# Fitting an antibody to a charged and greasy surface

How does a binder grip a surface where charge and grease lie side by side? This site, on a putative pterin-4-alpha-carbinolamine dehydratase, set lysines, arginine and acidic residues among exposed hydrocarbon side chains. Covering hydrocarbon is generally favorable, but burying an unpartnered charge is costly.

Target: MTDLSQKHCVPCEGGDPPLTEEEEDGLIKKVNGWFLLRDGEHKIRKVFKLKSFKEAMRLVNSIATIAEKEGHHPDIYIFYNKVQIELFTHAVGGLSENDFIMASKIDLI

Starting antibody Fv: VH: QVQLQQSGAELVRPGASVTLSCKASGYDFTDLNIHWVKQTPVHGLEWIGTIFPADGFDAYNQKFKGKAILTAGKSSSTAYMELRSLTSEDSAVYYCTGNYLATFYWGQGTLVTVSA VL: DVVMTQTPLSLPVSLGDQASISCRSSQSLDDENTMNFLHWYLQKPGQSPNLLIYKISNRASGVPDRFSGSGSGTDFTLKISRVEAEDLGVYFCSQSSIDSRTFGGGTKLEIK

Predicted starting complex, target first:
């Protein structure tokens, strides 16, 4: 079984198609607690609630380390002890496998 | 591959302080979470705290706040733990262990003996 | 603080037996938005602990398939389908989260 967290993000080219809805439906099952949003450009979202602002920032910094290493960056929203993460691939105008690779790695923090 | 090499055994007197080191090699040190764990026959394995070398951010087991201080030297790829005001209860084997995602590494352990 | 309780404390076996070790957490590890992970470690005599199973049921690299982990909520189990001499030592479960890591008291797997 190929574990998404063992994969690495690869650069997407402008003009590459986004994942199909069937592909999205398959990949969302391989990550934990992510919502698939299809109102507009497709993206995935997860909200984390931590015990404190300090722990929220620790999570954010851990995500930043992964994002820099993979070259694929989420949108990060911080509301005190809540962290909302959104993943989508601008170059394809929707979701790519990279978004799910990142989600799977974030799930292991 | 990734190795965590710990400093050698310490024989120290009550009331003193000691600093243990944990040098990482074979991986980007700033990508690792570094954890410190105390092992005694009485209490088994106890987590002391964690440091994120990338920014020096730390978290401690409440039991060890004030006893242990965690730091890291990014240029030397070395994590440090200072144990303060040593007593016989601090005699233990101390491990550093680190992870990136689901990949975990353990140091070989450092024996600390506190003896009058 | 999440308390991890292991049973049994000592598990004598004959080589080739099946072995089963239980770990119970004081709080559910299934909590929504949880970052609590259940791991199993083996500490062989004279060695540091080594990761055996991560996230309940995933074998670490190089771990034989005779090891399996299962469970949910507060109840977790490690099974060894056929014990070999190299499996002897002390097994620890642990939970880990962003701000807490705790270990079970250990289970010594030893020959009858």
């Amino acid at each position: 079984m190929t574990d998404l967290s063992q994969k690495h993000c690869v650069p997407c080219e402008g003009g590459d198609p986004p994942l199909t809805e069937e592909e999205e439906d398959g990949l969302i099952k391989k990550v934990n607690g992510w919502f698939l949003l299809r109102d507009g450009e497709h993206k995935i979202r997860k909200v984390f609630k931590l015990k404190s602002f300090k722990e929220a920032m620790r999570l954010v910094n851990s995500i930043a380390t992964i994002a820099e290493k993979e070259g694929h960056h989420p949108d990060i929203y911080i509301f005190y002890n809540k962290v909302q993460i959104e993943l989508f691939t601008h170059a394809v105008g929707g979701l790519s496998e990279n978004d799910f690779i990142m989600a799977s790695k974030i799930d292991l923090i | 591959q990734v190795q965590l090499q710990q400093s050698g055994a310490e024989l120290v007197r009550p009331g003193a302080s000691v600093t243990l080191s944990c040098k990482a090699s074979g991986y980007d040190f700033t990508d690792l979470n570094i954890h410190w764990v105390k092992q005694t026959p009485v209490h088994g394995l106890e987590w002391i705290g964690t440091i994120f070398p990338a920014d020096g951010f730390d978290a401690y087991n409440q039991k060890f706040k004030g006893k242990a201080i965690l730091t890291a030297g990014k240029s030397s790829s070395t994590a440090y733990m200072e144990l303060r005001s040593l007593t016989s209860e601090d005699s233990a084997v101390y491990y550093c262990t680190g992870n990136y995602l689901a990949t975990f590494y353990w140091g070989q352990g450092t024996l600390v003996t506190v003896s009058a | 603080d999440v308390v991890m309780t292991q049973t049994p404390l000592s598990l004598p076996v004959s080589l080739g037996d099946q072995a089963s070790i239980s770990c119970r957490s004081s709080q559910s590890l299934d909590d929504e938005n949880t970052m609590n992970f259940l791991h199993w470690y083996l500490q062989k005599p004279g060695q540091s602990p080594n990761l055996l199973i991560y996230k309940i049921s995933n074998r670490a690299s190089g771990v034989p398939d005779r090891f399996s982990g299962s469970g949910s909520g507060t109840d977790f189990t490690l099974k060894i389908s056929r014990v070999e001499a190299e499996d002897l030592g002390v097994y620890f479960c642990s939970q880990s989260s962003i701000d807490s890591r705790t270990f079970g008291g250990g289970t010594k797997l030893e020959i009858k």

H: and L: mark the antibody's heavy and light chains, each numbered sequentially, and unprefixed residues belong to the target. All structures and outcomes were computed, and none was confirmed by experiment. Each variant was compared with the parent sequence, the best design up to that point.

## H:Leu101 to Ala, L:Phe37 to Met

H:Leu101, in the third heavy-chain loop, lay against Ile66, Lys105 and Leu108, and L:Phe37 also touched Leu108. Replacing both was predicted to weaken binding greatly, and no reliable pose emerged. Alanine was probably too short to cover this hydrophobic patch, though either edit could have been responsible.

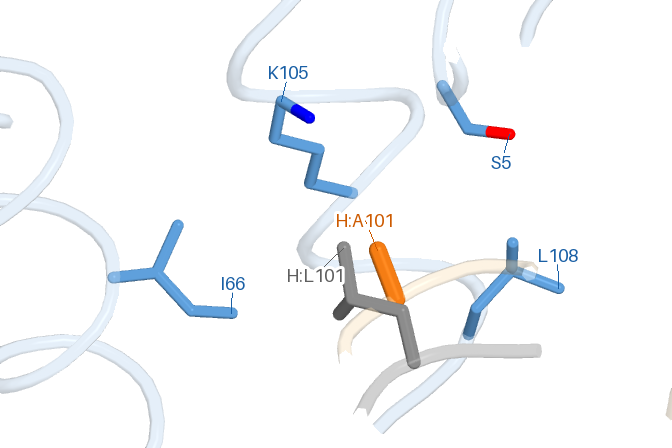
H:Leu101 to Ala near Ile66, Lys105 and Leu108, with the old side chain gray, the new one orange and target residues blue. Throughout, dashed lines are the polar contacts of just the one model drawn; some don't hold up in repeat predictions, and the text doesn't count them.

## H:Phe52 to Gln, L:Met35 to Ser

H:Phe52 rested on Arg58, while L:Met35 reached Phe48, Leu59 and Ile109. Predicted binding was reduced, and the pose became uncertain. Both edits put polar groups where nonpolar ones had packed, a plausible cost.

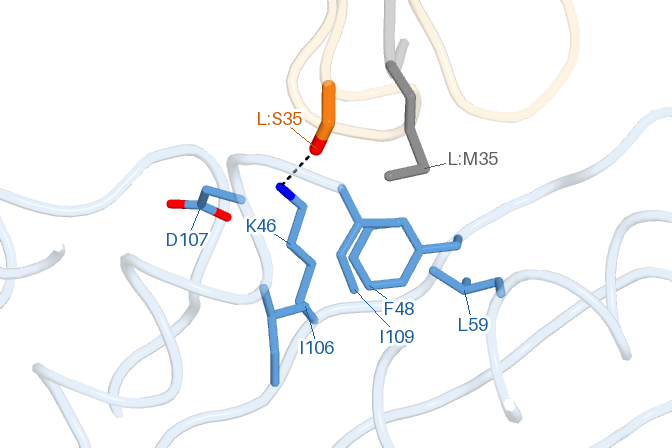
L:Met35 to Ser near Phe48, Leu59 and Ile109.

## H:Phe52 to Tyr, H:Thr103 to Ile

The ring on Arg58 gained a hydroxyl, and H:Thr103, which had no consistent target contact, became isoleucine. Predicted affinity was higher, and this variant became the parent sequence.

Tyrosine still lay on Arg58, and isoleucine stayed off the target. H:Asp55 gained a salt bridge to Arg58, H:Ala102 met Leu108, and L:Glu32 hydrogen-bonded to Asn32. Meanwhile L:Phe37 lost its packing on Leu108, and L:Asp99 its salt bridge to Lys51. Holding Arg58 with both a ring and a carboxylate may have helped, but neither edit was tested alone.

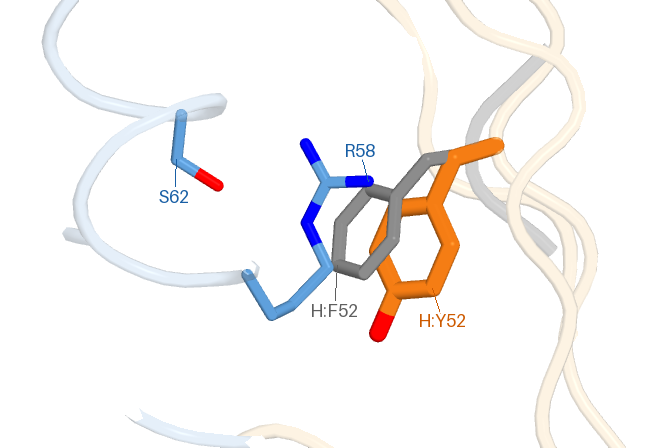
H:Phe52 to Tyr beside Arg58 and Ser62.

## H:Leu101 to Phe, L:Ile98 to Thr, L:Asp99 to Ala

H:Leu101 covered the patch around Ile66. In the third light-chain loop, L:Ile98 touched Glu55, Arg58 and Leu59, and L:Asp99 sat close to the like-charged Glu55. The combination was predicted to be very harmful and gave no dependable pose. A rigid ring may have fitted the patch poorly, or threonine may have offered too little hydrocarbon.

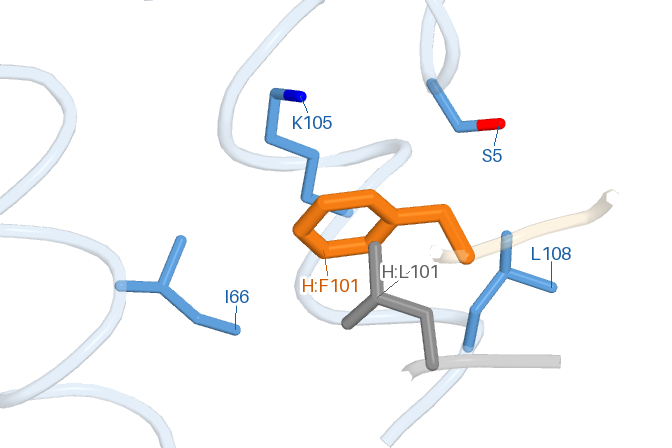
H:Leu101 to Phe near Ile66, Lys105 and Leu108.

## H:Phe57 to Glu, L:Ile98 to Asn

H:Phe57 only grazed Arg58 in the parent sequence, whereas L:Ile98 nestled against Glu55, Arg58 and Leu59. Predicted affinity was much lower, with no trustworthy pose. A polar amide beside Leu59 was a likely liability, although the added acid could also have contributed.

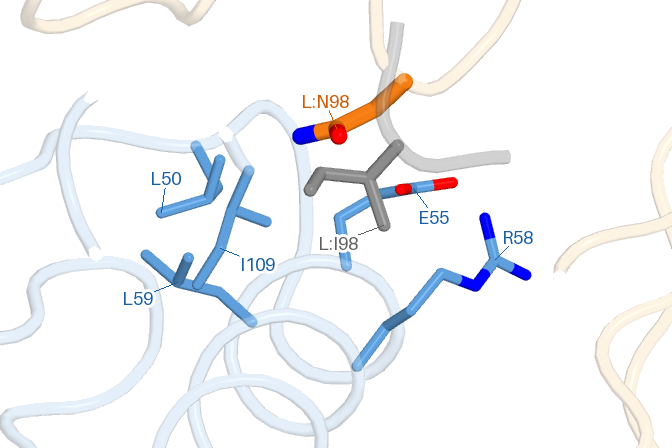
L:Ile98 to Asn near Glu55, Arg58 and Leu59.

## H:Leu101 to Phe, L:Asn33 to Asp

Here the edit at the Ile66 patch was paired with one at a target strand, where L:Asn33 hydrogen-bonded to the backbone of Val47 and paired backbone to backbone with Lys49. Predicted binding was sharply reduced, and the complex had no clear arrangement. Aspartate lacks asparagine's side-chain hydrogen-bond donor, which may have compounded a poor fit of the ring.

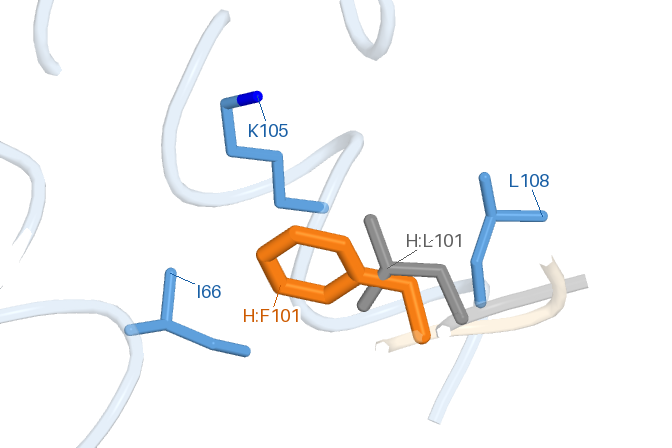
H:Leu101 to Phe among Ile66, Lys105 and Leu108.

## H:Leu101 to Trp, L:Asp99 to Arg

The leucine on Ile66, Lys105 and Leu108 grew larger still, and the aspartate beside Glu55 reversed its charge. These edits were predicted to weaken binding severely, leaving no credible pose. Arginine might in principle have complemented Glu55, but either bulky newcomer could have crowded the interface.

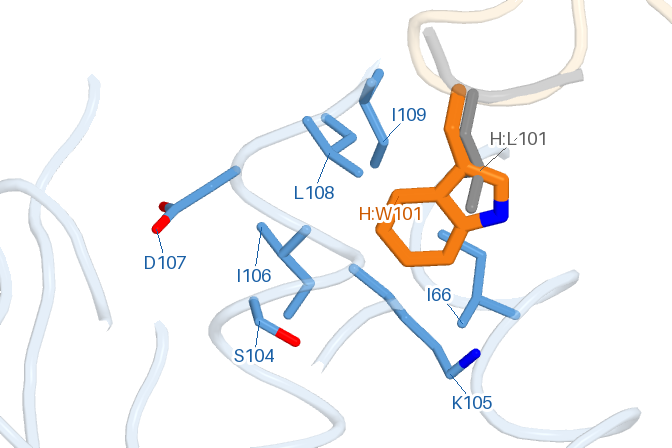
H:Leu101 to Trp, overlaid on the parent's pose, near Ile66, Lys105 and Leu108.

## H:Asp31 to His, L:Lys55 to Ile

H:Asp31 formed a salt bridge with Lys69, and L:Lys55 hydrogen-bonded to the backbone of Asp107. Predicted affinity was far lower, and the pose was unresolved. Histidine lacks the negative charge and isoleucine's side chain cannot hydrogen-bond, so both polar anchors were probably lost.

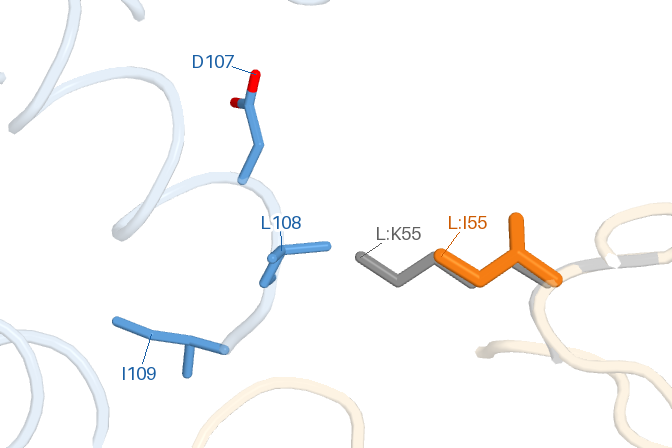
L:Lys55 to Ile, overlaid on the parent's pose, near Asp107, Leu108 and Ile109.

## H:Leu101 to Phe, L:Ile98 to Lys

These edits replaced the aliphatic side chains over Ile66 and Leu59. Together they were predicted to be strongly harmful, and no convincing pose was found. Lysine would have brought positive charge near Arg58 and Leu59, though the phenylalanine remained an equal suspect.

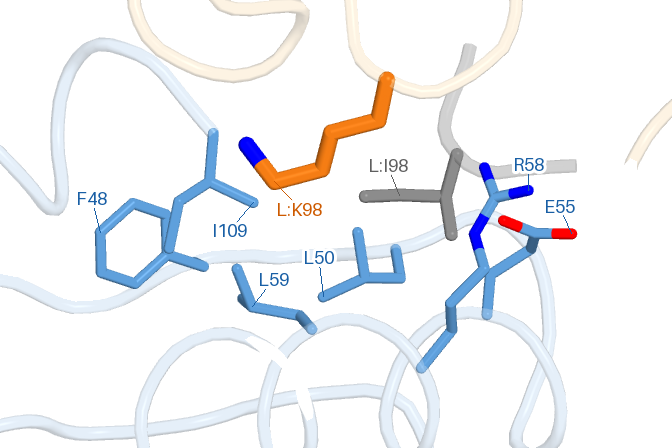
L:Ile98 to Lys near Glu55, Arg58 and Leu59.

## H:Phe57 to Ala, H:Tyr100 to Ser

Both rings made only glancing contact, H:Phe57 with Arg58 and H:Tyr100 with Lys69. Predicted binding was essentially unchanged, and the parent sequence was kept. Alanine still brushed Arg58, serine made no lasting contact, and H:Leu101 lost its packing on Ile66. Apparently neither ring was essential in this parent.

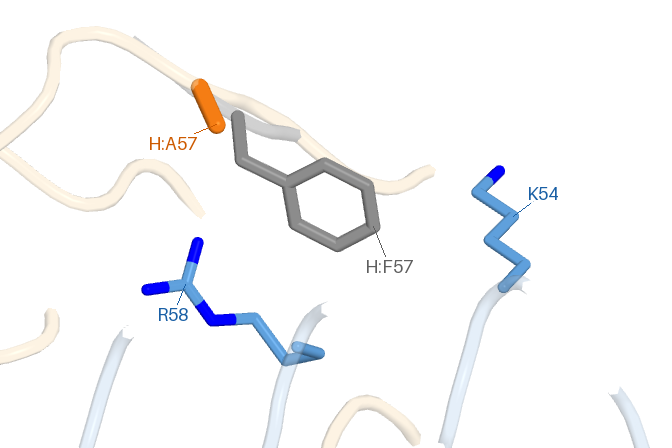
H:Phe57 to Ala near Lys54 and Arg58.

## H:Tyr52 to Leu, H:Asp55 to Glu, L:Ile98 to Val

All three original residues met Arg58, H:Asp55 through a salt bridge and the others through packing. Predicted binding was greatly reduced, without a reliable pose. Although charges were preserved, removing a ring, lengthening an acid and shortening an isoleucine may have spoiled the fit around the arginine.

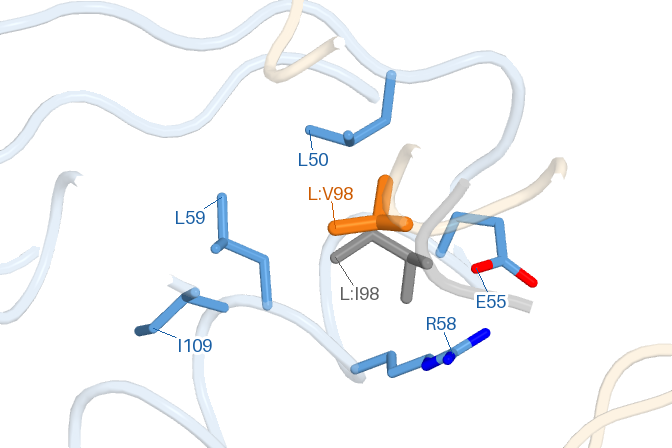
L:Ile98 to Val near Glu55, Arg58 and Leu59.

## H:Tyr100 to Phe, L:Phe37 to His, L:Asp99 to Ala

H:Tyr100 skimmed Lys69, L:Phe37 skimmed Ile109, and L:Asp99 lay against Glu55. This set was predicted to strengthen binding, and all three edits entered the parent sequence.

Phenylalanine packed against Lys69, histidine hydrogen-bonded to the backbone of Ile109, and alanine touched Glu55 without a competing charge. L:Glu32 lost its hydrogen bond to Asn32, and L:Met35 a contact with Leu50. Relief of repulsion was one plausible benefit, which suggested that the earlier variant containing L:Ala99 had suffered from its other edits.

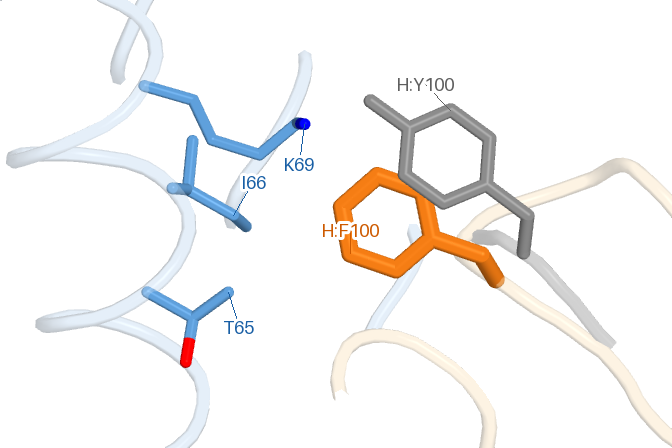
H:Tyr100 to Phe near Thr65, Ile66 and Lys69.

## H:Tyr52 to Leu, H:Asp58 to Tyr

H:Tyr52 lay on Arg58, and H:Asp58 made a backbone hydrogen bond with Lys54. Predicted affinity was much lower. That bond survived, but leucine made no stable target contact. The H:Asp55 salt bridge to Arg58 disappeared, as did the distant L:Asn33 bonds to Val47 and Lys49. The ring at H:52 may have helped seat the whole interface, though removing an acid near Lys54 could also have mattered.

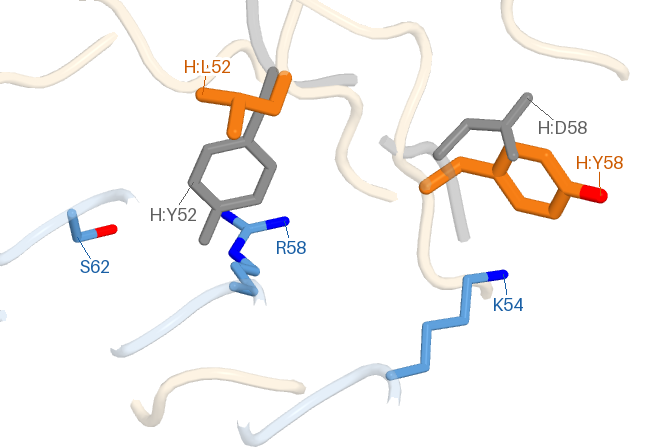
H:Tyr52 to Leu and H:Asp58 to Tyr near Lys54, Arg58 and Ser62.

## H:Tyr52 to Ile, H:Asp55 to Leu

Beside the tyrosine on Arg58, H:Asp55 paired with that arginine and hydrogen-bonded to Asn61. Making both aliphatic was predicted to be very harmful, and no well-defined pose remained. Plain hydrocarbon presumably could not replace a ring and a carboxylate around a positive charge.

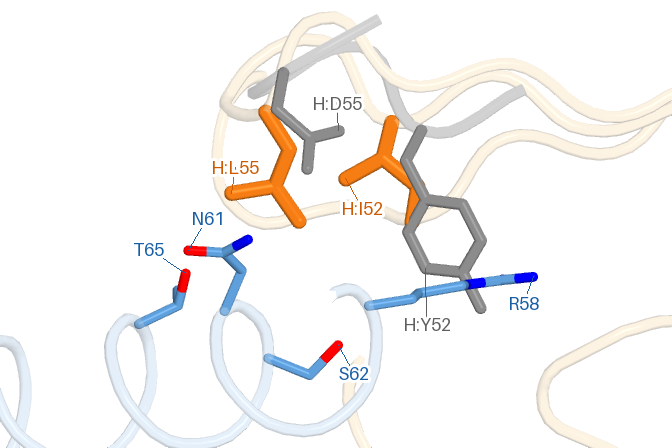
H:Tyr52 to Ile and H:Asp55 to Leu near Arg58 and Asn61.

## H:Phe100 to Tyr, L:Tyr54 to Arg

H:Phe100 packed against Lys69, while the framework residue L:Tyr54 lightly touched Asp3 and Leu108. Predicted binding was improved, and both edits were kept. The restored tyrosine stayed on Lys69, arginine only brushed Leu108, and L:His37 lost its hydrogen bond to Ile109. These contacts did not explain the gain.

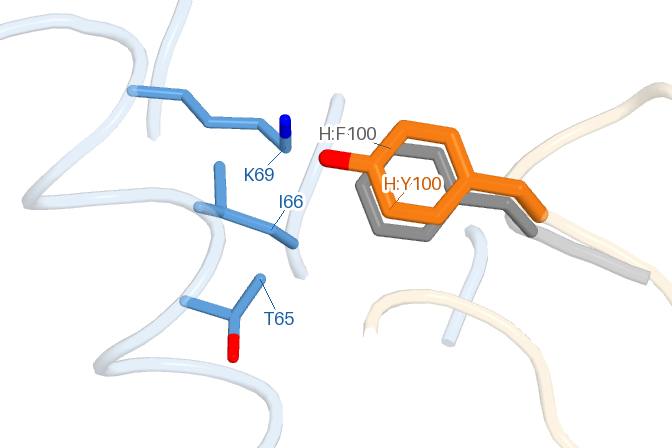
H:Phe100 to Tyr near Thr65, Ile66 and Lys69.

## What this target wants

That last variant was the best overall, with a confidently modelled interface and much stronger predicted binding than the start. It differed at H:Tyr52, H:Ile103, L:His37, L:Arg54 and L:Ala99.

Final antibody Fv: VH: QVQLQQSGAELVRPGASVTLSCKASGYDFTDLNIHWVKQTPVHGLEWIGTIYPADGFDAYNQKFKGKAILTAGKSSSTAYMELRSLTSEDSAVYYCTGNYLAIFYWGQGTLVTVSA VL: DVVMTQTPLSLPVSLGDQASISCRSSQSLDDENTMNHLHWYLQKPGQSPNLLIRKISNRASGVPDRFSGSGSGTDFTLKISRVEAEDLGVYFCSQSSIASRTFGGGTKLEIK

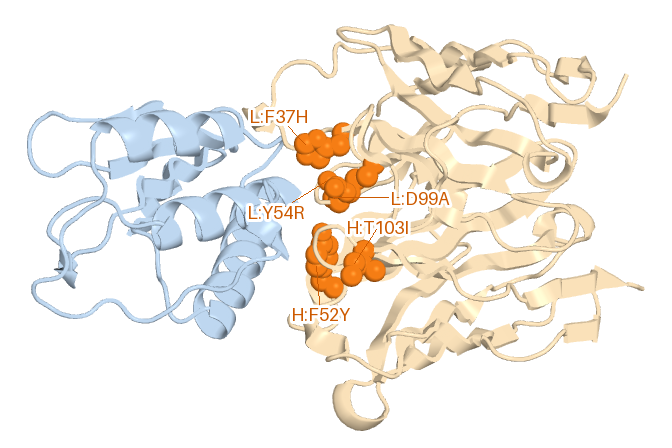
The final complex, with the target pale blue, the binder pale orange and side chains that differ from the start as orange spheres.

Because edits always came in groups, single-position preferences remained inferences. The predictions favored medium-sized hydrophobic side chains on the greasy patches: H:Leu101 on Ile66 and Leu108, L:Ile98 on Leu59, and L:Met35 on Phe48 and Ile109. Arg58 appeared to want an aromatic ring at H:52, with the short acid H:Asp55 alongside.

They also favored keeping H:Asp31 opposite Lys69, H:Asp58 opposite Lys54, and L:Asn33 and L:Lys55 as hydrogen-bond partners for the target backbone. A small neutral residue at L:99 seemed to suit Glu55, while H:57 and H:100 tolerated smaller side chains. The changes to avoid, by these predictions, were resizing H:Leu101, making L:Ile98 shorter or polar, removing the ring at H:52, and stripping the polar anchors.